Designing a minibinder for a Paenibacillus LytTR domain protein

An alanine sits at the very end of the target chain, just past a short strand whose backbone is open to hydrogen bonding. It marks one edge of a binding site that also takes in a nonpolar loop and the face of a helix. The target is a LytTR family transcriptional regulator DNA-binding domain-containing protein from Paenibacillus, and its partner is a 90-residue minibinder. Nothing here is measured: every structure and every effect on binding is a model's prediction.

The target sequence: MLEVIRELDKHTVETVQLAADAVWFMEYDRRKDRIVIHAQDSIYYMKGSIKHLEIHLRDEGYRFLEVDRGTLINADNIVWINLVRKEAFFEPYPTRKSKRCGIAHHRFLNTVDELHRMNPSLSITSPA

The starting binder: MEEKVIIPGDPNKAENPMHFTLHFVDEIPDDEMEEEARIFVDTFIELRKRRPAASLEFNLNGIKKSNPKKLALARRLVKKFKKKIAKALQ

A model of the two together, with the target as the first chain:
């Protein structure tokens, strides 16, 4: 479980417990000095080091991987990877508004190889 | 009617196969199809050199029968990129 904050409105926050397996991906926001956590229909926040969080989650048996600077993805929740756009998706029929997690271009092939080892059921696909 | 073309992985390398699928679809404009396919195929070739069990499927089911121009273009691109892959993997 992760202790995180959600924003109910501009001035109201709530501390909640979030199951780690509900996380799709997370990003460090340098501007606000916080970790932004993306789940299916929600966004949460927490303070701390994304590198320490990655180590902690892996020690607990979760399969999180850094895919870009300051970006962790939960390999167990990836449904498919768009090879051309270099983006991971967490649902099978995404729309333009569907959440996606970008993967760093310069190490893309190494990252895909590692994600496939963590989650052999992910699809590697693209439209043309 | 299902239309797909499969480039299988190296049969002598069975470990940890990775399956790639390129979907030709009505939603991608004709003038963008070749570049999108080229990027996909070039990436597949790079990974196939490291993962010889990787396979590629060209899938044309996303193009409606009412769009024969796009279907003909997709078929031509499949032929072109099959040759490119075969040369790259010699």
């Amino acid at each position: 479980m992760l202790e995180v904050i959600r924003e109910l409105d501009k001035h109201t926050v709530e501390t909640v417990q979030l199951a780690a397996d509900a996380v799709w991906f997370m990003e460090y926001d340098r501007r606000k000095d916080r970790i932004v956590i993306h789940a299916q229909d929600s966004i949460y926040y927490m303070k701390g080091s994304i590198k320490h969080l990655e180590i902690h989650l892996r020690d607990e048996g979760y399969r999180f991987l850094e895919v870009d600077r300051g970006t962790l993805i939960n390999a167990d929740n990836i449904v498919w990877i768009n090879l051309v756009r270099k983006e991971a998706f967490f649902e099978p029929y995404p729309t333009r508004k569907s959440k996606r997690c970008g993967i760093a271009h310069h190490r893309f092939l190494n990252t895909v190889d590692e994600l496939h080892r963590m989650n052999p059921s992910l699809s590697i696909t693209s439209p043309a | 009617m299902e239309e797909k073309v499969i480039i299988p992985g190296d049969p002598n390398k069975a470990e940890n196969p990775m399956h790639f699928t390129l979907h030709f679809v009505d939603e991608i404009p004709d003038d963008e199809m070749e570049e999108e396919a080229r990027i996909f195929v070039d990436t597949f070739i790079e990974l196939r050199k490291r993962r010889p069990a990787a396979s590629l499927e060209f899938n044309l089911n996303g193009i409606k029968k009412s769009n024969p121009k796009k279907l003909a273009l997709a078929r031509r691109l499949v032929k072109k990129f099959k040759k490119k892959i075969a040369k790259a993997l010699q």

The binder lays its second strand alongside target residues Ile124 to Pro127, with the following loop beside that last alanine, Ala128. Its first helix covers the target's Leu83 and Val84 and reaches Leu109. Below, residues numbered 83 and up are the target's, and lower numbers are the binder's. Each mutant is built from, and compared with, the best design so far, called the baseline.

With phenylalanine 24 and valine 25 both changed to isoleucine, predicted affinity falls. In the baseline, Phe24 rests against the target's Ala128, and Val25 bonds to it backbone to backbone. Both contacts disappear, leaving Ile25 against Pro127. Adjacent isoleucines may fit this loop poorly around the target's tail, though their effects can't be separated.

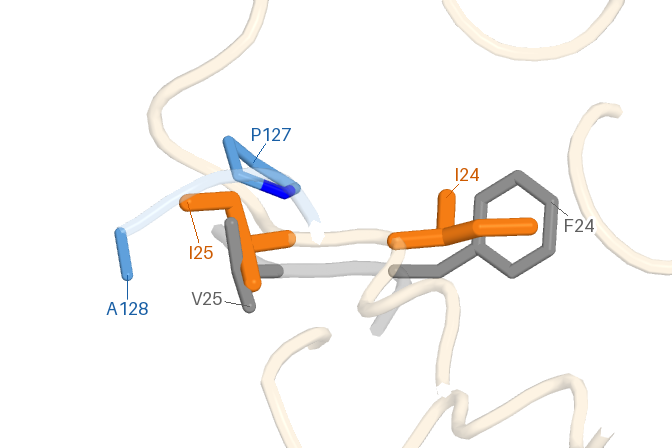
Phenylalanine 24 and valine 25 to isoleucine near target Pro127 and Ala128, with old side chains gray, new ones orange and target residues blue. Dashes in these pictures mark polar contacts in a single prediction; the description keeps to bonds found in a majority of the models.

As a result of valine 25 to isoleucine and phenylalanine 40 to tyrosine, modelled affinity decreases. This time Ile25 keeps the backbone bond to Ala128. On the binder's helix, Phe40 nestles among target Leu83, Val84, Thr125 and Ser126. Tyrosine adds a hydrogen bond to the Ile124 backbone but lets go of Val84 and Thr125, which suggests that accommodating its hydroxyl costs useful packing.

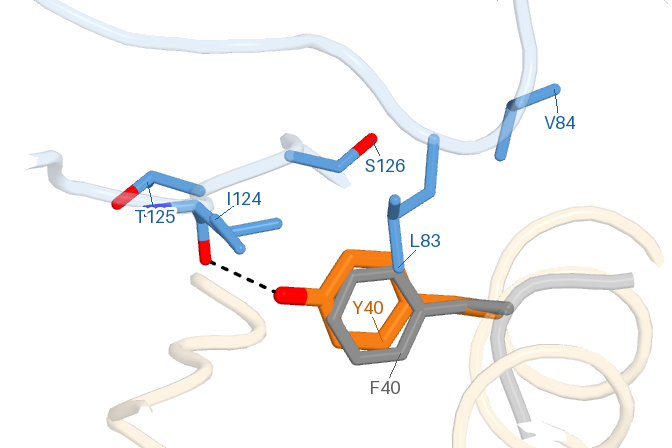
Phenylalanine 40 to tyrosine, with target Leu83, Val84, Ile124, Thr125 and Ser126.

Next come threonine 21 to glutamine and leucine 22 to phenylalanine, and the result is predicted to bind more loosely. Gln21 preserves the strand pairing with target Ile124 and Ser126, but Phe22 lies against Ser126 and Pro127, whereas leucine reached Ala128. The binder's His23 and Phe24 lose Ala128 too, so the larger side chains may be dislodging the tail.

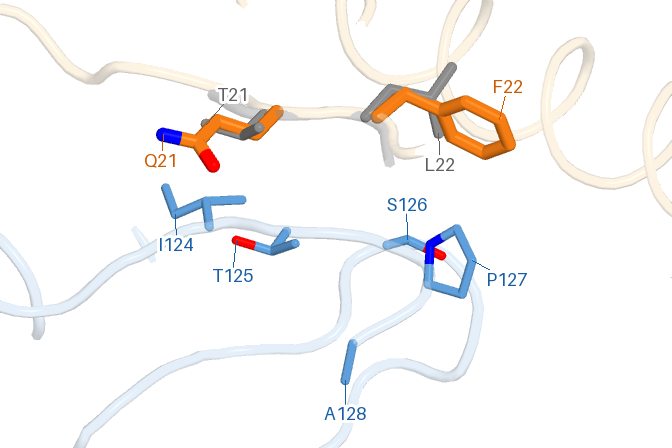
Threonine 21 to glutamine and leucine 22 to phenylalanine, along target Ile124 to Ala128.

Due to isoleucine 28 to valine and alanine 53 to glycine, the modelled interaction is reinforced, and this mutant becomes the baseline. Both mutations sit in binder loops. Val28 touches target Pro127 and Ala128 just as isoleucine does, and position 53 has no lasting contact with the target either way. The contacts don't explain the gain.

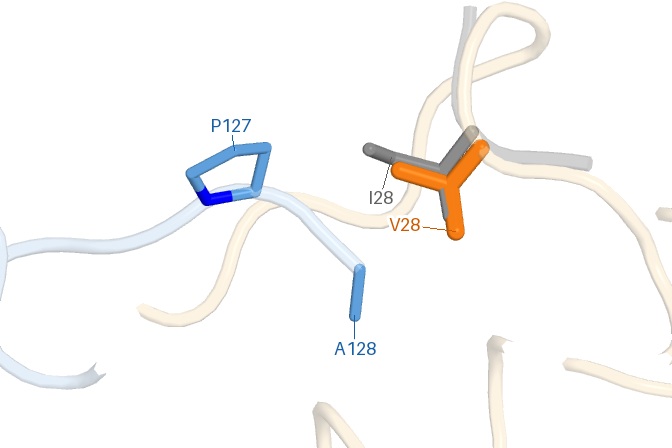
Isoleucine 28 to valine beside target Pro127 and Ala128.

The asparagine 16 to aspartate mutant, built from this new baseline, is expected to be the weaker binder. This loop position only grazes target His116, Arg117 and Pro120, and aspartate grazes just His116 and Arg117. A negative charge near an arginine might look attractive, but no salt bridge appears, and such faint contacts leave the drop unexplained.

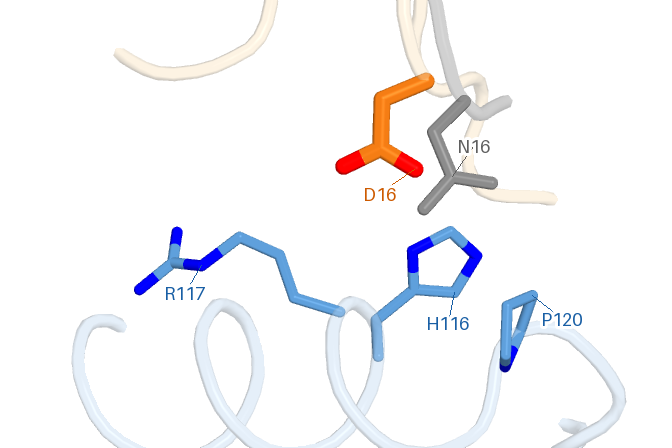
Asparagine 16 to aspartate near target His116, Arg117 and Pro120.

For methionine 18 to glycine, predicted affinity falls. Met18 reaches from the binder's strand to target Val112, Asp113, His116 and Ile124, spanning helix and strand. Glycine has no side chain and merely brushes His116. It probably leaves a hollow, and its flexibility may also loosen the strand.

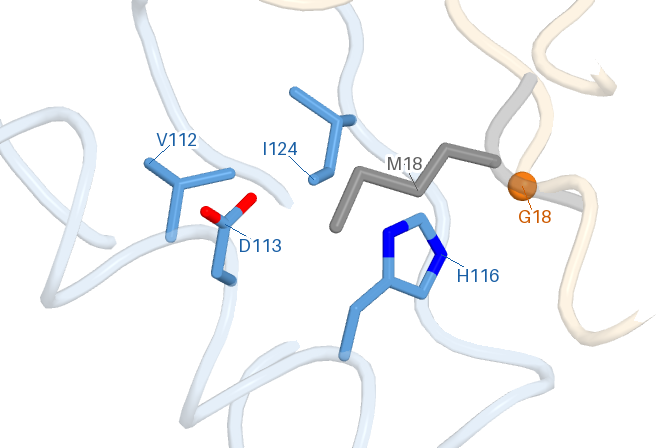
Methionine 18 to glycine, with target Val112, Asp113, His116 and Ile124.

As a result of histidine 23 to methionine and phenylalanine 40 to tyrosine, computed affinity decreases sharply. Met23 retains the backbone bonds to target Ser126 and Ala128 but lacks histidine's contact with Thr125. Tyr40 again trades Val84 and Thr125 for a bond to Ile124. Thr125 thus loses cover from both the binder's strand and its helix, which may account for the size of the drop.

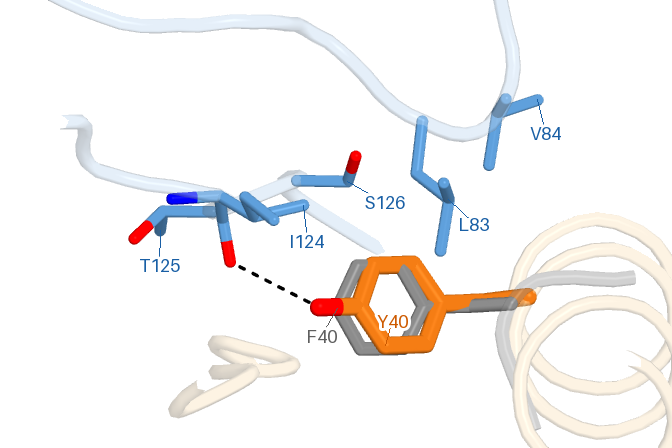
Phenylalanine 40 to tyrosine among target Leu83, Val84, Ile124, Thr125 and Ser126.

The next mutation is alanine 37 to phenylalanine, and it gives a far looser binder in the model. Either side chain at this helix position only skims target Ala128. Next door, however, the binder's Glu36 loses its salt bridge to Arg85 and its contact with Ala128. The ring seems to disturb its surroundings while adding no grip of its own.

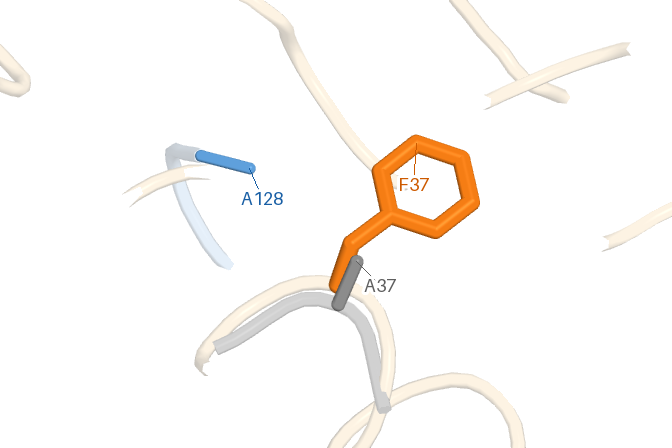
Alanine 37 to phenylalanine near target Ala128.

With glutamate 36 changed to asparagine, the predicted interaction is strengthened, and the mutation joins the baseline. The salt bridge to target Arg85 goes, but the shorter, neutral side chain settles against Val84 while keeping Ala128. Exposed salt bridges often contribute little because water competes for both charges, so the closer fit may be worth more.

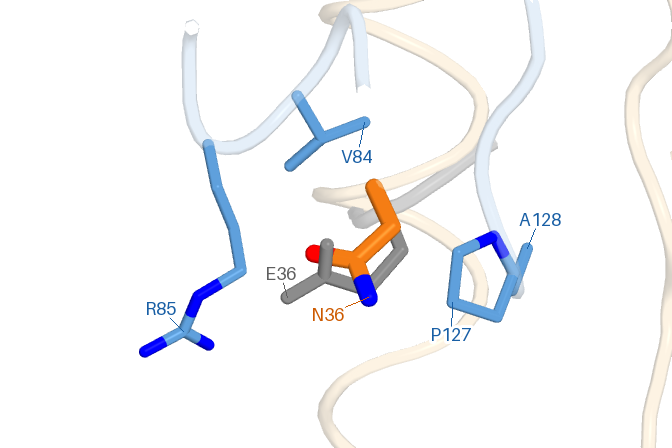
Glutamate 36 to asparagine, with target Val84, Arg85, Pro127 and Ala128.

A mutant combining phenylalanine 20 to tyrosine with valine 25 to leucine is predicted to be much the weaker binder. Tyr20 meets target Leu83 and Ile124 as phenylalanine does, and Leu25 firms up a faint contact with Pro127. New backbone bonds form nearby, but Thr21 loses its bond to Thr125, Val28 leaves Pro127 and Phe40 leaves Val84. A hydroxyl in a greasy spot, or the longer loop residue, may be shifting the whole strand.

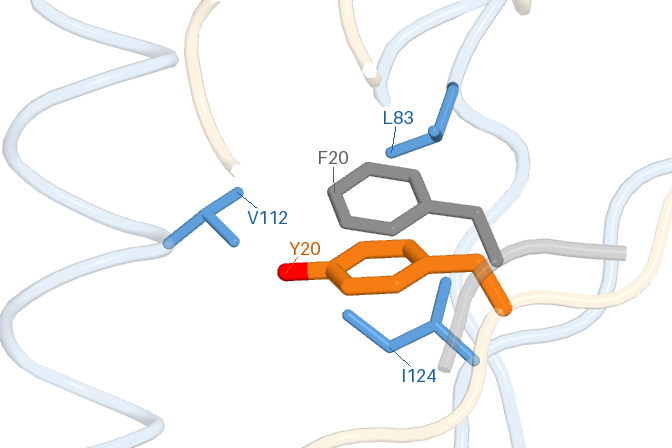
Phenylalanine 20 to tyrosine, with target Leu83, Val112 and Ile124.

For valine 25 to isoleucine plus arginine 50 to isoleucine, predicted affinity stays about level, and the baseline is kept. Ile25 leans on target Pro127. At the end of the binder's helix, Arg50 lies against Leu109 and hydrogen bonds to Asn110, whereas isoleucine touches Asp113 instead. Either the arginine's contacts matter little or the two mutations offset each other.

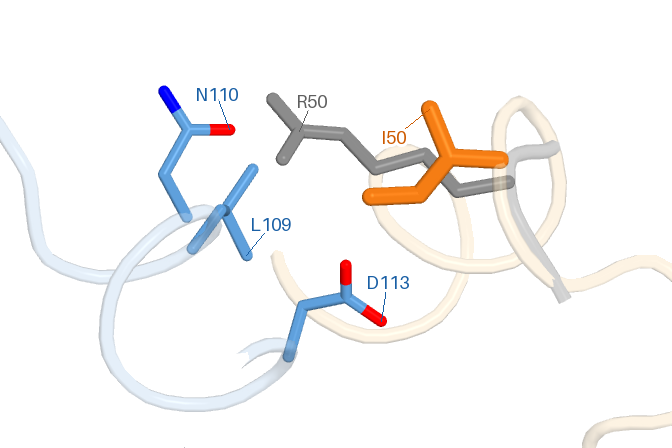
Arginine 50 to isoleucine near target Leu109, Asn110 and Asp113.

As a result of phenylalanine 20 to leucine and methionine 33 to arginine, modelled affinity increases, and both are carried forward. Leu20 keeps target Ile124 and gives up Leu83. Where Met33 hardly reaches Ala128 from the helix, arginine lies against it and hydrogen bonds to its backbone, while Asn36 gains a bond to the Pro127 backbone. A long, positive side chain suits the oxygens at a chain's end, so a better-held tail is a plausible cause, although Leu20 may contribute too.

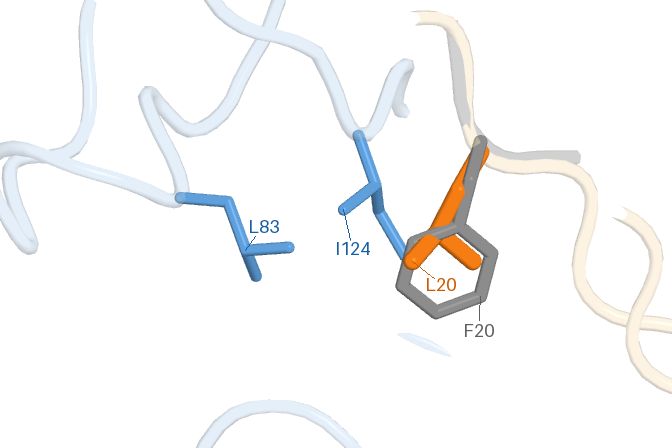
Phenylalanine 20 to leucine beside target Leu83 and Ile124.

Arginine 33 to tyrosine and threonine 43 to tryptophan are evaluated together, and the predicted binding is far looser. Tyr33 still touches target Ala128 but makes no hydrogen bond, and Asn36 loses its bond to Pro127. Further along the helix, Thr43 contacts only Leu83, while tryptophan also reaches Phe108 and Leu109. That extra surface may not repay the lost bonds, or its bulk may itself displace the helix.

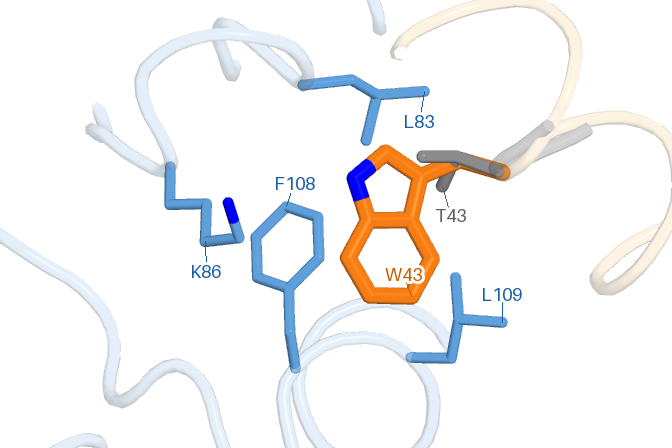
Threonine 43 to tryptophan, with target Leu83, Lys86, Phe108 and Leu109.

Due to methionine 18 to glutamine, the computed interaction is undermined. Glutamine is about as long as methionine, keeps target His116 and Ile124, and adds a hydrogen bond to Asp113. But it loses Val112, and the binder's Arg51 loses hydrogen bonds to Asp113 and His116. Together with the glycine result, this suggests that position 18 needs both reach and nonpolar character.

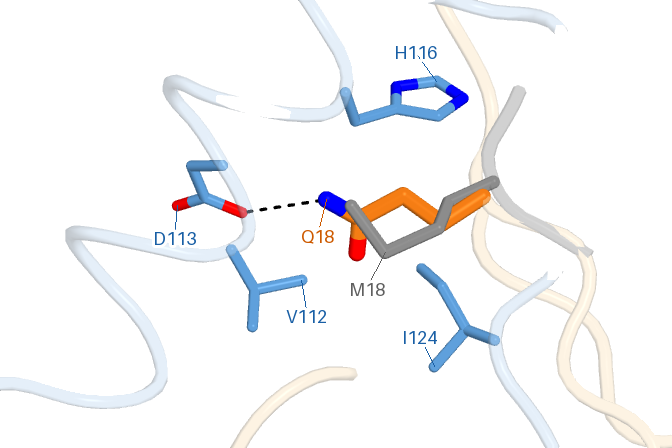
Methionine 18 to glutamine, with target Val112, Asp113, His116 and Ile124.

Pairing methionine 18 to glutamine with threonine 43 to tyrosine gives what is expected to be a much weaker binder than the baseline. Gln18 now holds only target His116. Tyr43 extends beyond Leu83 to Leu109 and Ile124, while Leu20 loses Ile124 and the bonds from Thr21 to Thr125 and Asn36 to Pro127 break. Those bonds also vanish in the Trp43 mutant, hinting that a large ring here wedges the interface out of position.

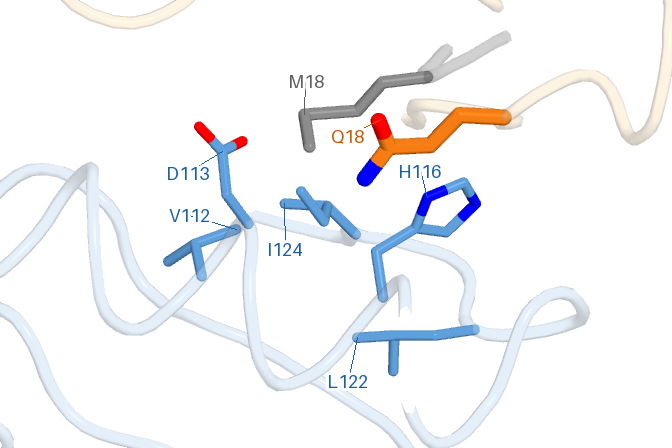
Methionine 18 to glutamine among target Val112, Asp113, His116, Leu122 and Ile124.

For threonine 21 to tyrosine with phenylalanine 40 to leucine, predicted affinity falls steeply. Tyr21 maintains the strand pairing but rests against target Thr125 without the earlier hydrogen bond, much as glutamine does there. Leu40 reaches Leu83 and Ser126 and misses Val84 and Thr125. Either loss could matter, and leucine appears too small to replace the flat ring.

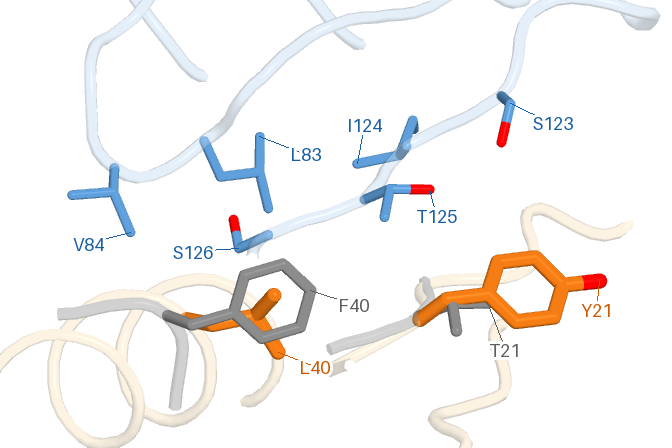
Threonine 21 to tyrosine and phenylalanine 40 to leucine, with target Leu83, Val84 and Ser123 to Ser126.

As a result of phenylalanine 40 to serine, modelled affinity decreases. Serine hydrogen bonds to target Ser126 but abandons the ring's contacts with Leu83, Val84 and Thr125. Because this mutation comes alone, it is the clearest sign that a small polar group can't make up for the packing here.

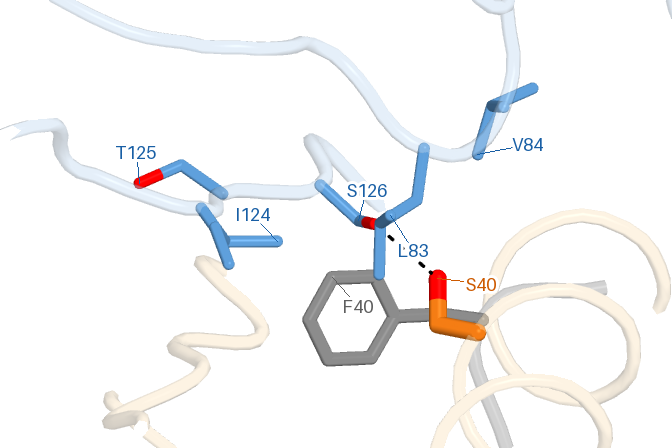
Phenylalanine 40 to serine, with target Leu83, Val84, Ile124, Thr125 and Ser126.

The best design overall carries phenylalanine 20 to leucine, isoleucine 28 to valine, methionine 33 to arginine, glutamate 36 to asparagine and alanine 53 to glycine. It is predicted to bind far better than the starting design, and its interface is modelled with confidence.

The final sequence: MEEKVIIPGDPNKAENPMHLTLHFVDEVPDDEREENARIFVDTFIELRKRRPGASLEFNLNGIKKSNPKKLALARRLVKKFKKKIAKALQ

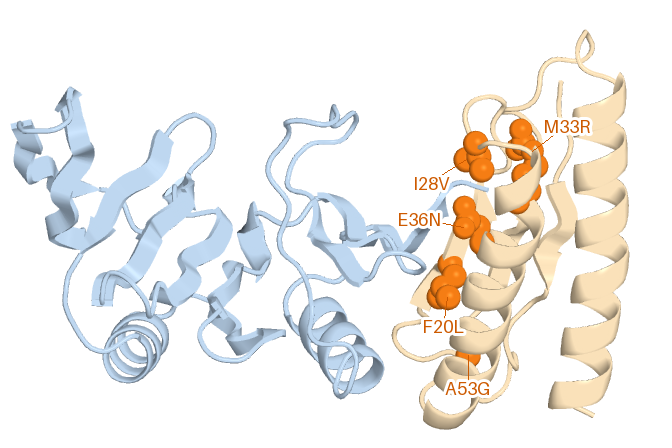
The final complex, with the target pale blue, the binder pale orange and side chains that differ from the start as orange spheres.

The predictions favor a binder that pairs a strand with the target's Ile124 to Ala128, here through the backbones of Thr21 and His23, and supports it with nonpolar side chains. Position 18 prefers a long, greasy methionine reaching Val112 and Ile124, and position 40 a plain aromatic ring spanning Leu83, Val84, Thr125 and Ser126. Leucine is enough at 20 and valine at 28. Near the target's tail, the model favors a short, neutral asparagine at 36 and, on the evidence of paired mutations, a hydrogen-bonding arginine at 33.

The same predictions argue against a bulky ring at 37, glycine or a polar residue at 18, and a small polar residue at 40. Tyrosine at 40, large aromatics at 43 and bigger side chains at 21 also fare poorly, though only ever alongside other mutations. Above all, they discourage giving up nonpolar packing at 18 or 40 in exchange for a new hydrogen bond.